# Fitting a minibinder to a nucleoside diphosphate kinase-like domain

How does a small protein grip a surface that is oily in one place and charged right beside it? Covering nonpolar groups is usually favorable, but stripping water from a charge is costly unless a partner takes its place. That was the problem posed by our target, a nucleoside diphosphate kinase-like domain-containing protein from Actinomycetes.

The target sequence: MRICWTTLPGFALPARCDLSPSTHALVKPDGVARGLSGAVVSALRGAGLDVEAVGSFRLRAADARRWLPEKADEPDGAATLAYLCEGPVELLAVRGEDAIRRTLAVKRRLRAELGCGERRNVMHCPETLGERDHERAVFAELLGRRTAR

The starting binder, 64 residues long: MKYKDMSPEQREELWKIIRFVFPVTEENLAAVFGLDPEDAGDGPLTEEQQERLGQKWLDRFQSQ

The two are predicted to dock like this:
């Protein structure tokens, strides 16, 4: 049986090509600056998830707008986008059963334990498959263009 | 840029991105990328498979 090409735009996977549940987490600039990436990885692994560091990068304003286009219409949206660009972030690939829900639970716990306000709150992860797929495309294209240069 | 001209560190960075987009192990990538069953079933990607697939990804990223 031939397996069709991929999850990237312009390709379609066969219906049974999903080999592992997955999501991601992004350590926000405050989390990176406070040296919390290891704690995030350890918390995710403690929840039974496999974690791989994909890369560290700084978002440009255009990248943040692609990631969160709705912020243009929100009060404080500009401040949120500016914050996300203040320093490096770290992207973590996360795999395992029920990965989206388990990663959300870790995010909520770490924010409660370590967060400092509404925006400086350690880490982000998608809440839905739609968010996961959108963000995966944005971050992969960003990192891929840098690597291909 | 050509995959064959990348350093080992650059190749690993590329492969982290590929694995991020395809939430599969290296052993499953051959099957996901539509290789013949003979090519896909034997474990980790060969050096030739890595070069071919890695170059496809570089070409895609460079076209944007």
């Amino acid at each position: 049986m031939r397996i069709c090409w991929t999850t990237l735009p312009g390709f379609a996977l066969p219906a049974r090509c999903d080999l592992s549940p997955s999501t991601h987490a992004l350590v926000k600039p405050d989390g990176v600056a406070r040296g919390l990436s290891g704690a995030v990885v350890s918390a995710l692994r403690g929840a039974g998830l496999d974690v791989e560091a994909v890369g560290s990068f700084r978002l440009r304003a255009a990248d943040a707008r692609r990631w969160l286009p709705e912020k243009a219409d929100e009060p404080d949206g500009a401040a949120t986008l500016a914050y996300l660009c203040e320093g490096p972030v770290e992207l973590l690939a996360v795999r395992g059963e029920d990965a989206i829900r388990r990663t959300l639970a870790v995010k909520r716990r770490l924010r409660a334990e370590l967060g400092c306000g509404e925006r400086r709150n350690v880490m982000h992860c998608p809440e839905t498959l739609g968010e996961r797929d959108h963000e995966r495309a944005v971050f992969a294209e960003l990192l891929g263009r840098r690597t291909a240069r | 840029m050509k995959y064959k001209d990348m350093s080992p560190e650059q190749r690993e960075e590329l492969w982290k991105i590929i694995r991020f987009v395809f939430p599969v192990t290296e052993e499953n990538l051959a099957a996901v990328f539509g290789l013949d069953p003979e090519d896909a079933g034997d474990g980790p990607l060969t050096e030739e498979q890595q070069e071919r697939l890695g170059q496809k990804w570089l070409d895609r990223f460079q076209s944007q």

Every structure and binding effect here was computed rather than measured. Each mutant was built on, and compared with, the best binder so far, which I'll call the working design.

## The first helix and the loop beyond it

Computationally, the binder carrying Glu26→Ser and Gln62→Arg bound more favorably than the start. Glu26 had lacked a steady partner; in a shifted pose, serine nestled against target Arg2 and Ile3 and hydrogen-bonded to the latter's backbone. Arg62 gave up glutamine's hydrogen bond to target Ala148. Neither mutation was tested alone, and both were kept.

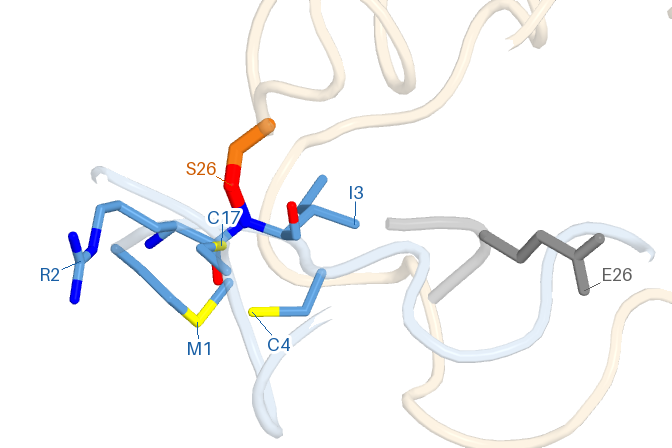
Glu26→Ser near target Arg2 and Ile3, with the old side chain gray, the new one orange and target residues blue. Each close-up shows one of several predicted models, with close polar atoms joined by dashes; a bond that most other predictions lack is treated as absent in the text.

Once Phe22→Ile and Val24→Asp were made, the predicted interaction strengthened, and both joined the working design. The binder moved again, and its backbone at position 22 found a hydrogen bond to target Arg95. Valine had rested on target Trp5 and Leu8; aspartate instead hydrogen-bonded to target Leu19 and Ser22 and formed salt bridges with Arg95 and Arg132. A short carboxylate plausibly suited that cluster of hydrogen-bond donors.

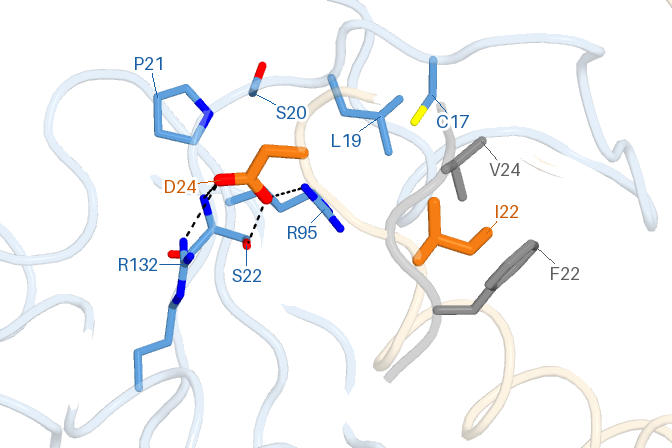
Val24→Asp and Phe22→Ile, with target Leu19, Ser22, Arg95 and Arg132.

For Phe20→Ile with Leu35→Phe, the computed call was far worse. Phe20 had sat among target His24, Val54, Leu91, Ala93, Arg136 and Ala140, while Leu35 only grazed target Leu13. The mutant could not be placed reliably, so we have no new contacts to read. I suspect isoleucine could not fill the ring's space, though Phe35 may share the blame.

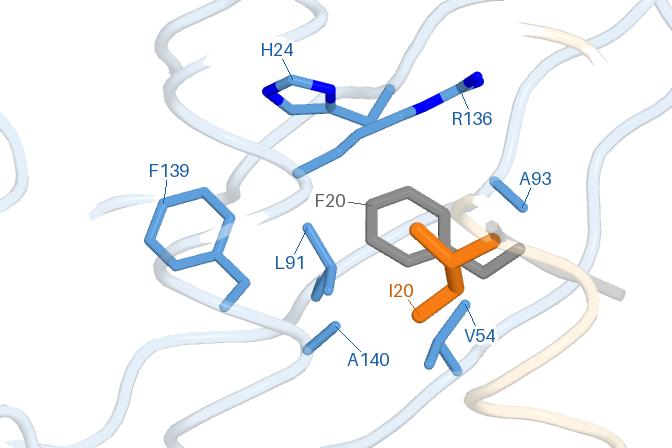
Phe20→Ile among target His24, Val54, Leu91, Arg136 and Ala140.

## The second helix and its flanking loops

Thr25→Ile with Phe33→Tyr was predicted to reduce affinity. Tyrosine reached target Phe11, where phenylalanine had held no steady contact, but position 25 let go of target Asp18. The binder's Trp15 also lost Phe11, and its Asp24 lost the bridge to target Arg95. The new aromatic contact may not have repaid those losses.

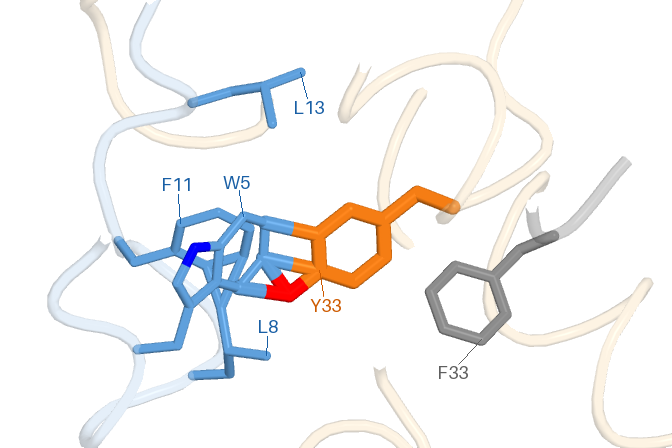
Phe33→Tyr, with target Trp5, Leu8, Phe11 and Leu13.

Next came Ala40→Tyr with Gln50→Glu, and the modelled verdict was an impaired binder. Position 40 traded target Ala15 for Ile3, and position 50 went from brushing target Phe11 to resting on Pro9. Meanwhile, binder Lys16 left target Val54 and Asp24 lost its bridge to target Arg95, so the cost may have arisen away from the mutations.

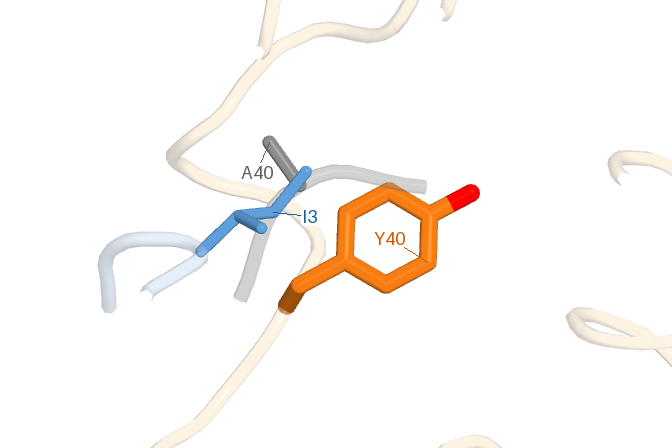
Ala40→Tyr beside target Ile3.

## Around the target's Phe11 and Leu13

In the computation, the mutant carrying Trp15→Leu and Ala40→Tyr bound far less favorably than the working design. Leucine still touched target Phe11, as tryptophan had, while Tyr40 lost alanine's contact with target Ala15. Perhaps the broad indole covered surface that leucine could not, but the contacts hardly explain so large a drop.

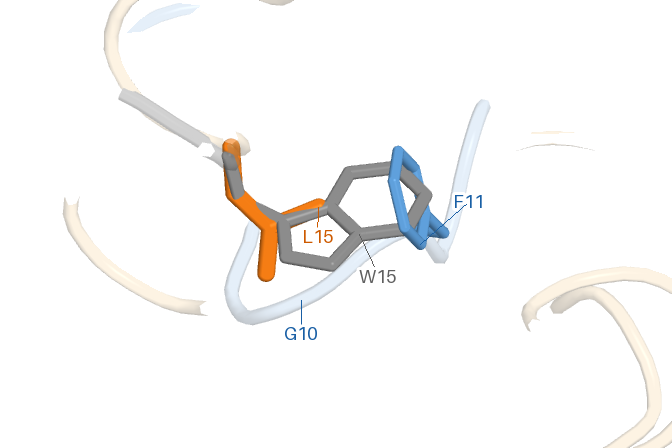
Trp15→Leu, with target Gly10 and Phe11.

With Ile22→Glu and Leu53→Asp in place, the predicted interaction was severely undermined. Position 22 lost its backbone hydrogen bond to target Arg95, position 53 lost target Leu13, and neither acid found a steady partner as the pose shifted. Leu13 offers a carboxylate nothing in exchange for its water, which likely contributed.

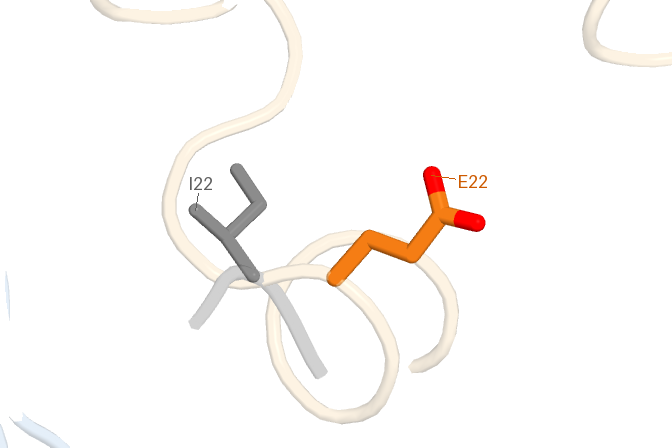
Ile22→Glu, with no target residue near enough to draw.

On Leu45→Pro with Gln50→Glu, the prediction came out worse. Leucine had leaned on target Leu13; in a new pose, proline lay along target Thr7, Leu8 and Pro9, and Glu50 also met Pro9. Binder Trp15 lost target Phe11. Proline's rigid backbone may have redirected the loop, bringing fresh contacts without a better fit.

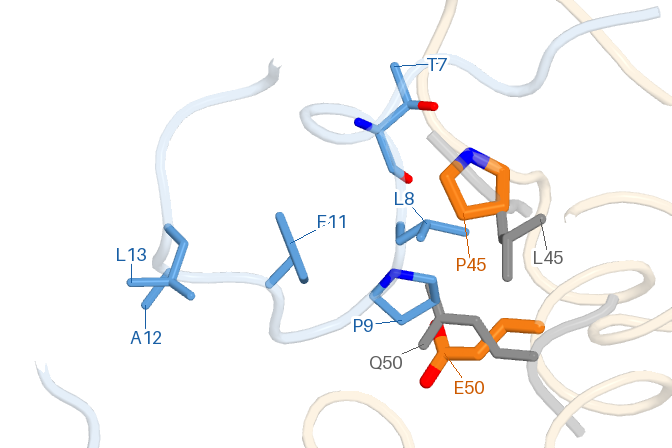
Leu45→Pro and Gln50→Glu, with target Leu8, Pro9, Phe11 and Leu13.

## The target's Ser22 loop and terminal helix

Asp24→Thr with Leu58→Tyr was expected to reduce affinity sharply. Tyrosine kept leucine's contact with target Ala148 and added a hydrogen bond to its backbone. But the binder shifted, and threonine merely skimmed target Leu19, Ser22 and Arg132. A neutral hydroxyl probably could not sustain aspartate's polar network.

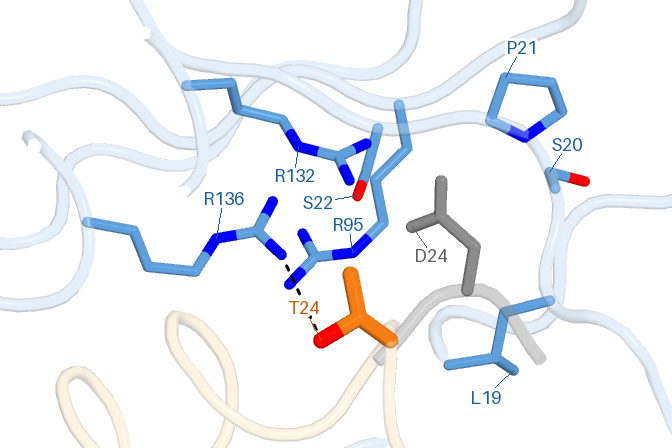
Asp24→Thr, with target Leu19, Ser22, Arg95 and Arg132.

For Leu14→His with Leu45→Trp, the computed verdict was a greatly impaired binder. The leucines had rested on target Thr147 and Leu13, respectively; histidine scarcely reached the former, and tryptophan held nothing steadily. In the altered pose, binder Asp24 lost its hydrogen bonds to target Ser22. Added polarity at one site or bulk at the other could have unseated it.

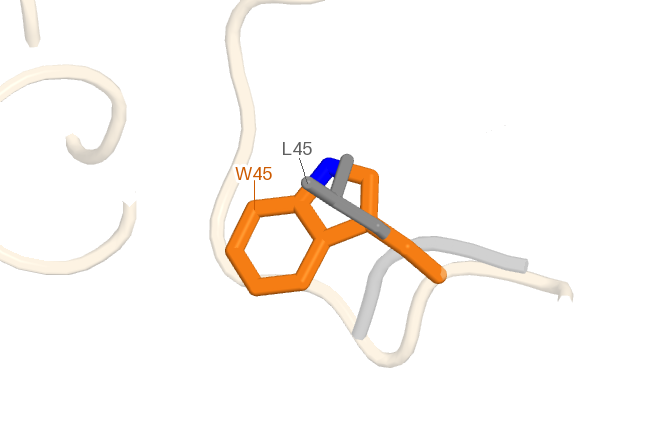
Leu45→Trp, with no target residue within drawing distance.

## The edges of the interface

As modelled, the binder with Glu12→Leu and Glu27→Trp bound much less favorably. Leucine removed a like-charge pairing with target Glu52 and touched Gly10, while tryptophan lost glutamate's faint contact with target Ala15 and Arg16. The pose moved, separating binder Lys16 from target Val54 and breaking the bridge from Asp24 to target Arg95. Any relief from repulsion was apparently outweighed.

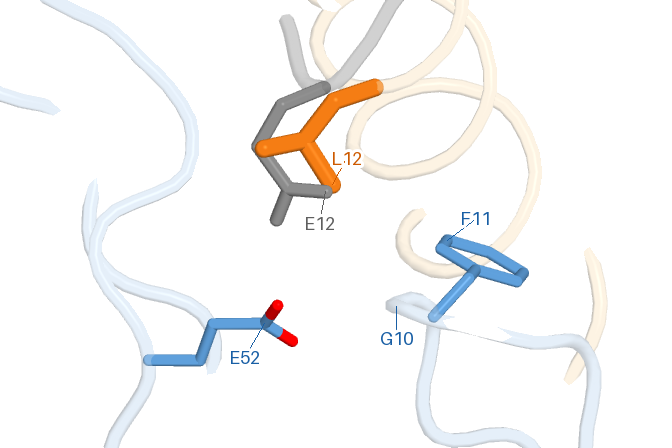
Glu12→Leu, with target Gly10, Phe11 and Glu52.

Once Thr25→Ile and Ala40→Tyr were combined, the predicted interaction strengthened, and both were kept. Their old contacts with target Asp18 and Ala15 disappeared; isoleucine just brushed target Arg136, and tyrosine had no steady partner. But the binder resettled, with backbone hydrogen bonds from its Val21 and Pro23 to target Arg136, and from Pro23 to target Ser22. Each mutation had appeared in losing company, so the benefit may have depended on this pairing and pose.

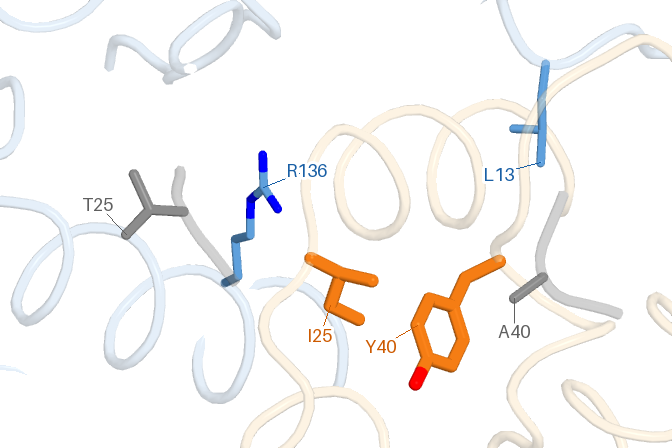
Ala40→Tyr and Thr25→Ile, with target Leu13 and Arg136.

For Gly41→Ser with Trp57→Phe, the computed call was better, making this the working design. Neither position held the target steadily, before or after, so the effect was presumably indirect. Binder Arg11 gained target Phe11, Trp15 gained target Leu13, and Arg19 hydrogen-bonded to the backbone of target Gly10, although binder Phe33 left target Ala137 and Ala140.

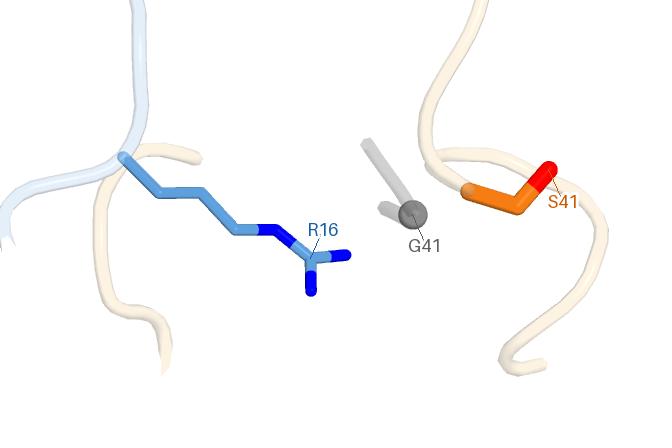
Gly41→Ser near target Arg16.

Asp42→Glu with Gln64→Asp was predicted to lower affinity. Position 42 made only glancing contacts either way. Gln64 had lain against target Glu141, and aspartate lost that contact, perhaps because the acids repelled each other. Binder Arg11 and Trp15 also gave up their recent gains.

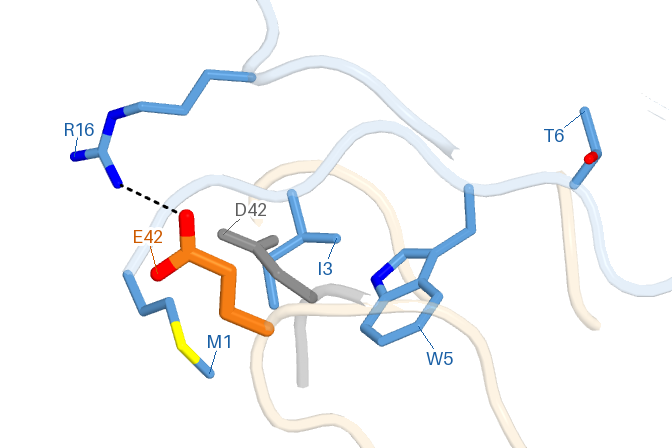
Asp42→Glu, with target Met1, Ile3 and Arg16.

## Facing the target's Glu52 and Arg95

Then came Arg19→Val with Ser41→Thr, and the modelled verdict was an impaired binder. Arginine had bridged to target Glu52, hydrogen-bonded to Gly10 and lain against Pro14. In a shifted pose, valine kept only the backbone hydrogen bond to target Arg95. Threonine grazed target Cys17 and Leu19, seemingly little compensation.

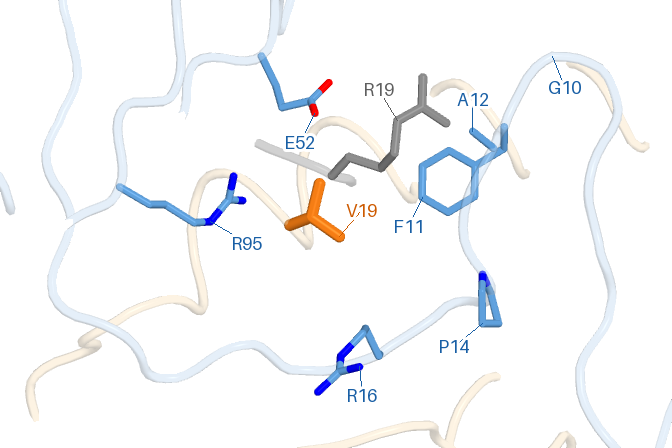
Arg19→Val, with target Gly10, Pro14, Glu52 and Arg95.

Computationally, the mutant carrying Arg19→Ser and Ile25→Met bound less favorably than the working design. Serine kept that backbone bond and touched target Phe11, but lost the salt bridge; methionine, like isoleucine, only brushed target Arg136. Both replacements at position 19 suggest that arginine's reach and charge mattered, though neither was tested alone.

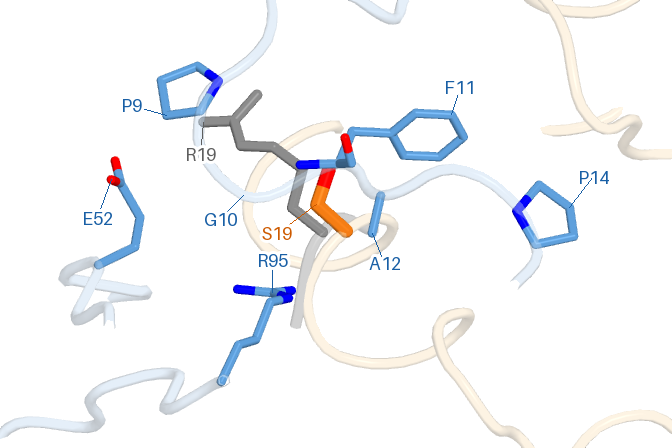
Arg19→Ser, with target Gly10, Phe11, Glu52 and Arg95.

## The interface as a whole

The best design carried Phe22→Ile, Val24→Asp, Thr25→Ile, Glu26→Ser, Ala40→Tyr, Gly41→Ser, Trp57→Phe and Gln62→Arg. It was predicted to bind far better than the start, with a confidently modelled interface.

Its sequence: MKYKDMSPEQREELWKIIRFVIPDISENLAAVFGLDPEDYSDGPLTEEQQERLGQKFLDRFRSQ

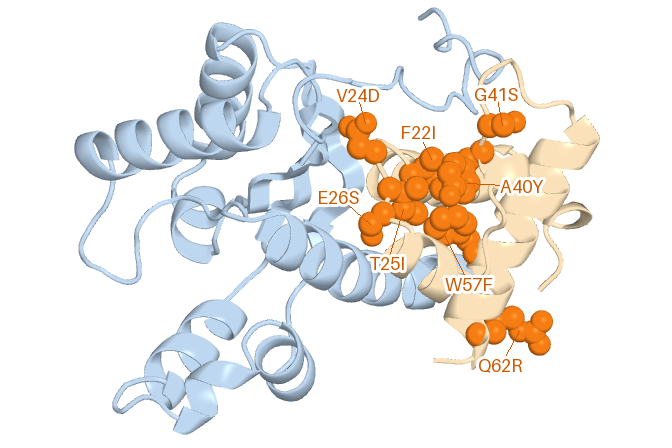
The final complex, with the target pale blue, the binder pale orange and side chains that differ from the start as orange spheres.

So what does this target want? On the binder's first helix, the predictions favored an aromatic ring at position 20, against target Val54, Leu91 and Phe139; a broad aromatic at 15, over target Phe11 and Leu13; and a long, positive side chain at 19, reaching target Glu52. In the following loop, they favored aspartate at 24, whose hydrogen bonds to target Ser22 outlasted its salt bridges, and a backbone placed to meet target Arg136. Around target Leu13, they favored aliphatic side chains at binder positions 22, 45 and 53.

They went against mutants that shrank those anchors at 15, 19 or 20, neutralized position 24, or put acids, proline or extra bulk into the aliphatic group. Because the mutations came in pairs, each assignment is an inference, and a new contact is best judged alongside whatever the rest of the binder gave up.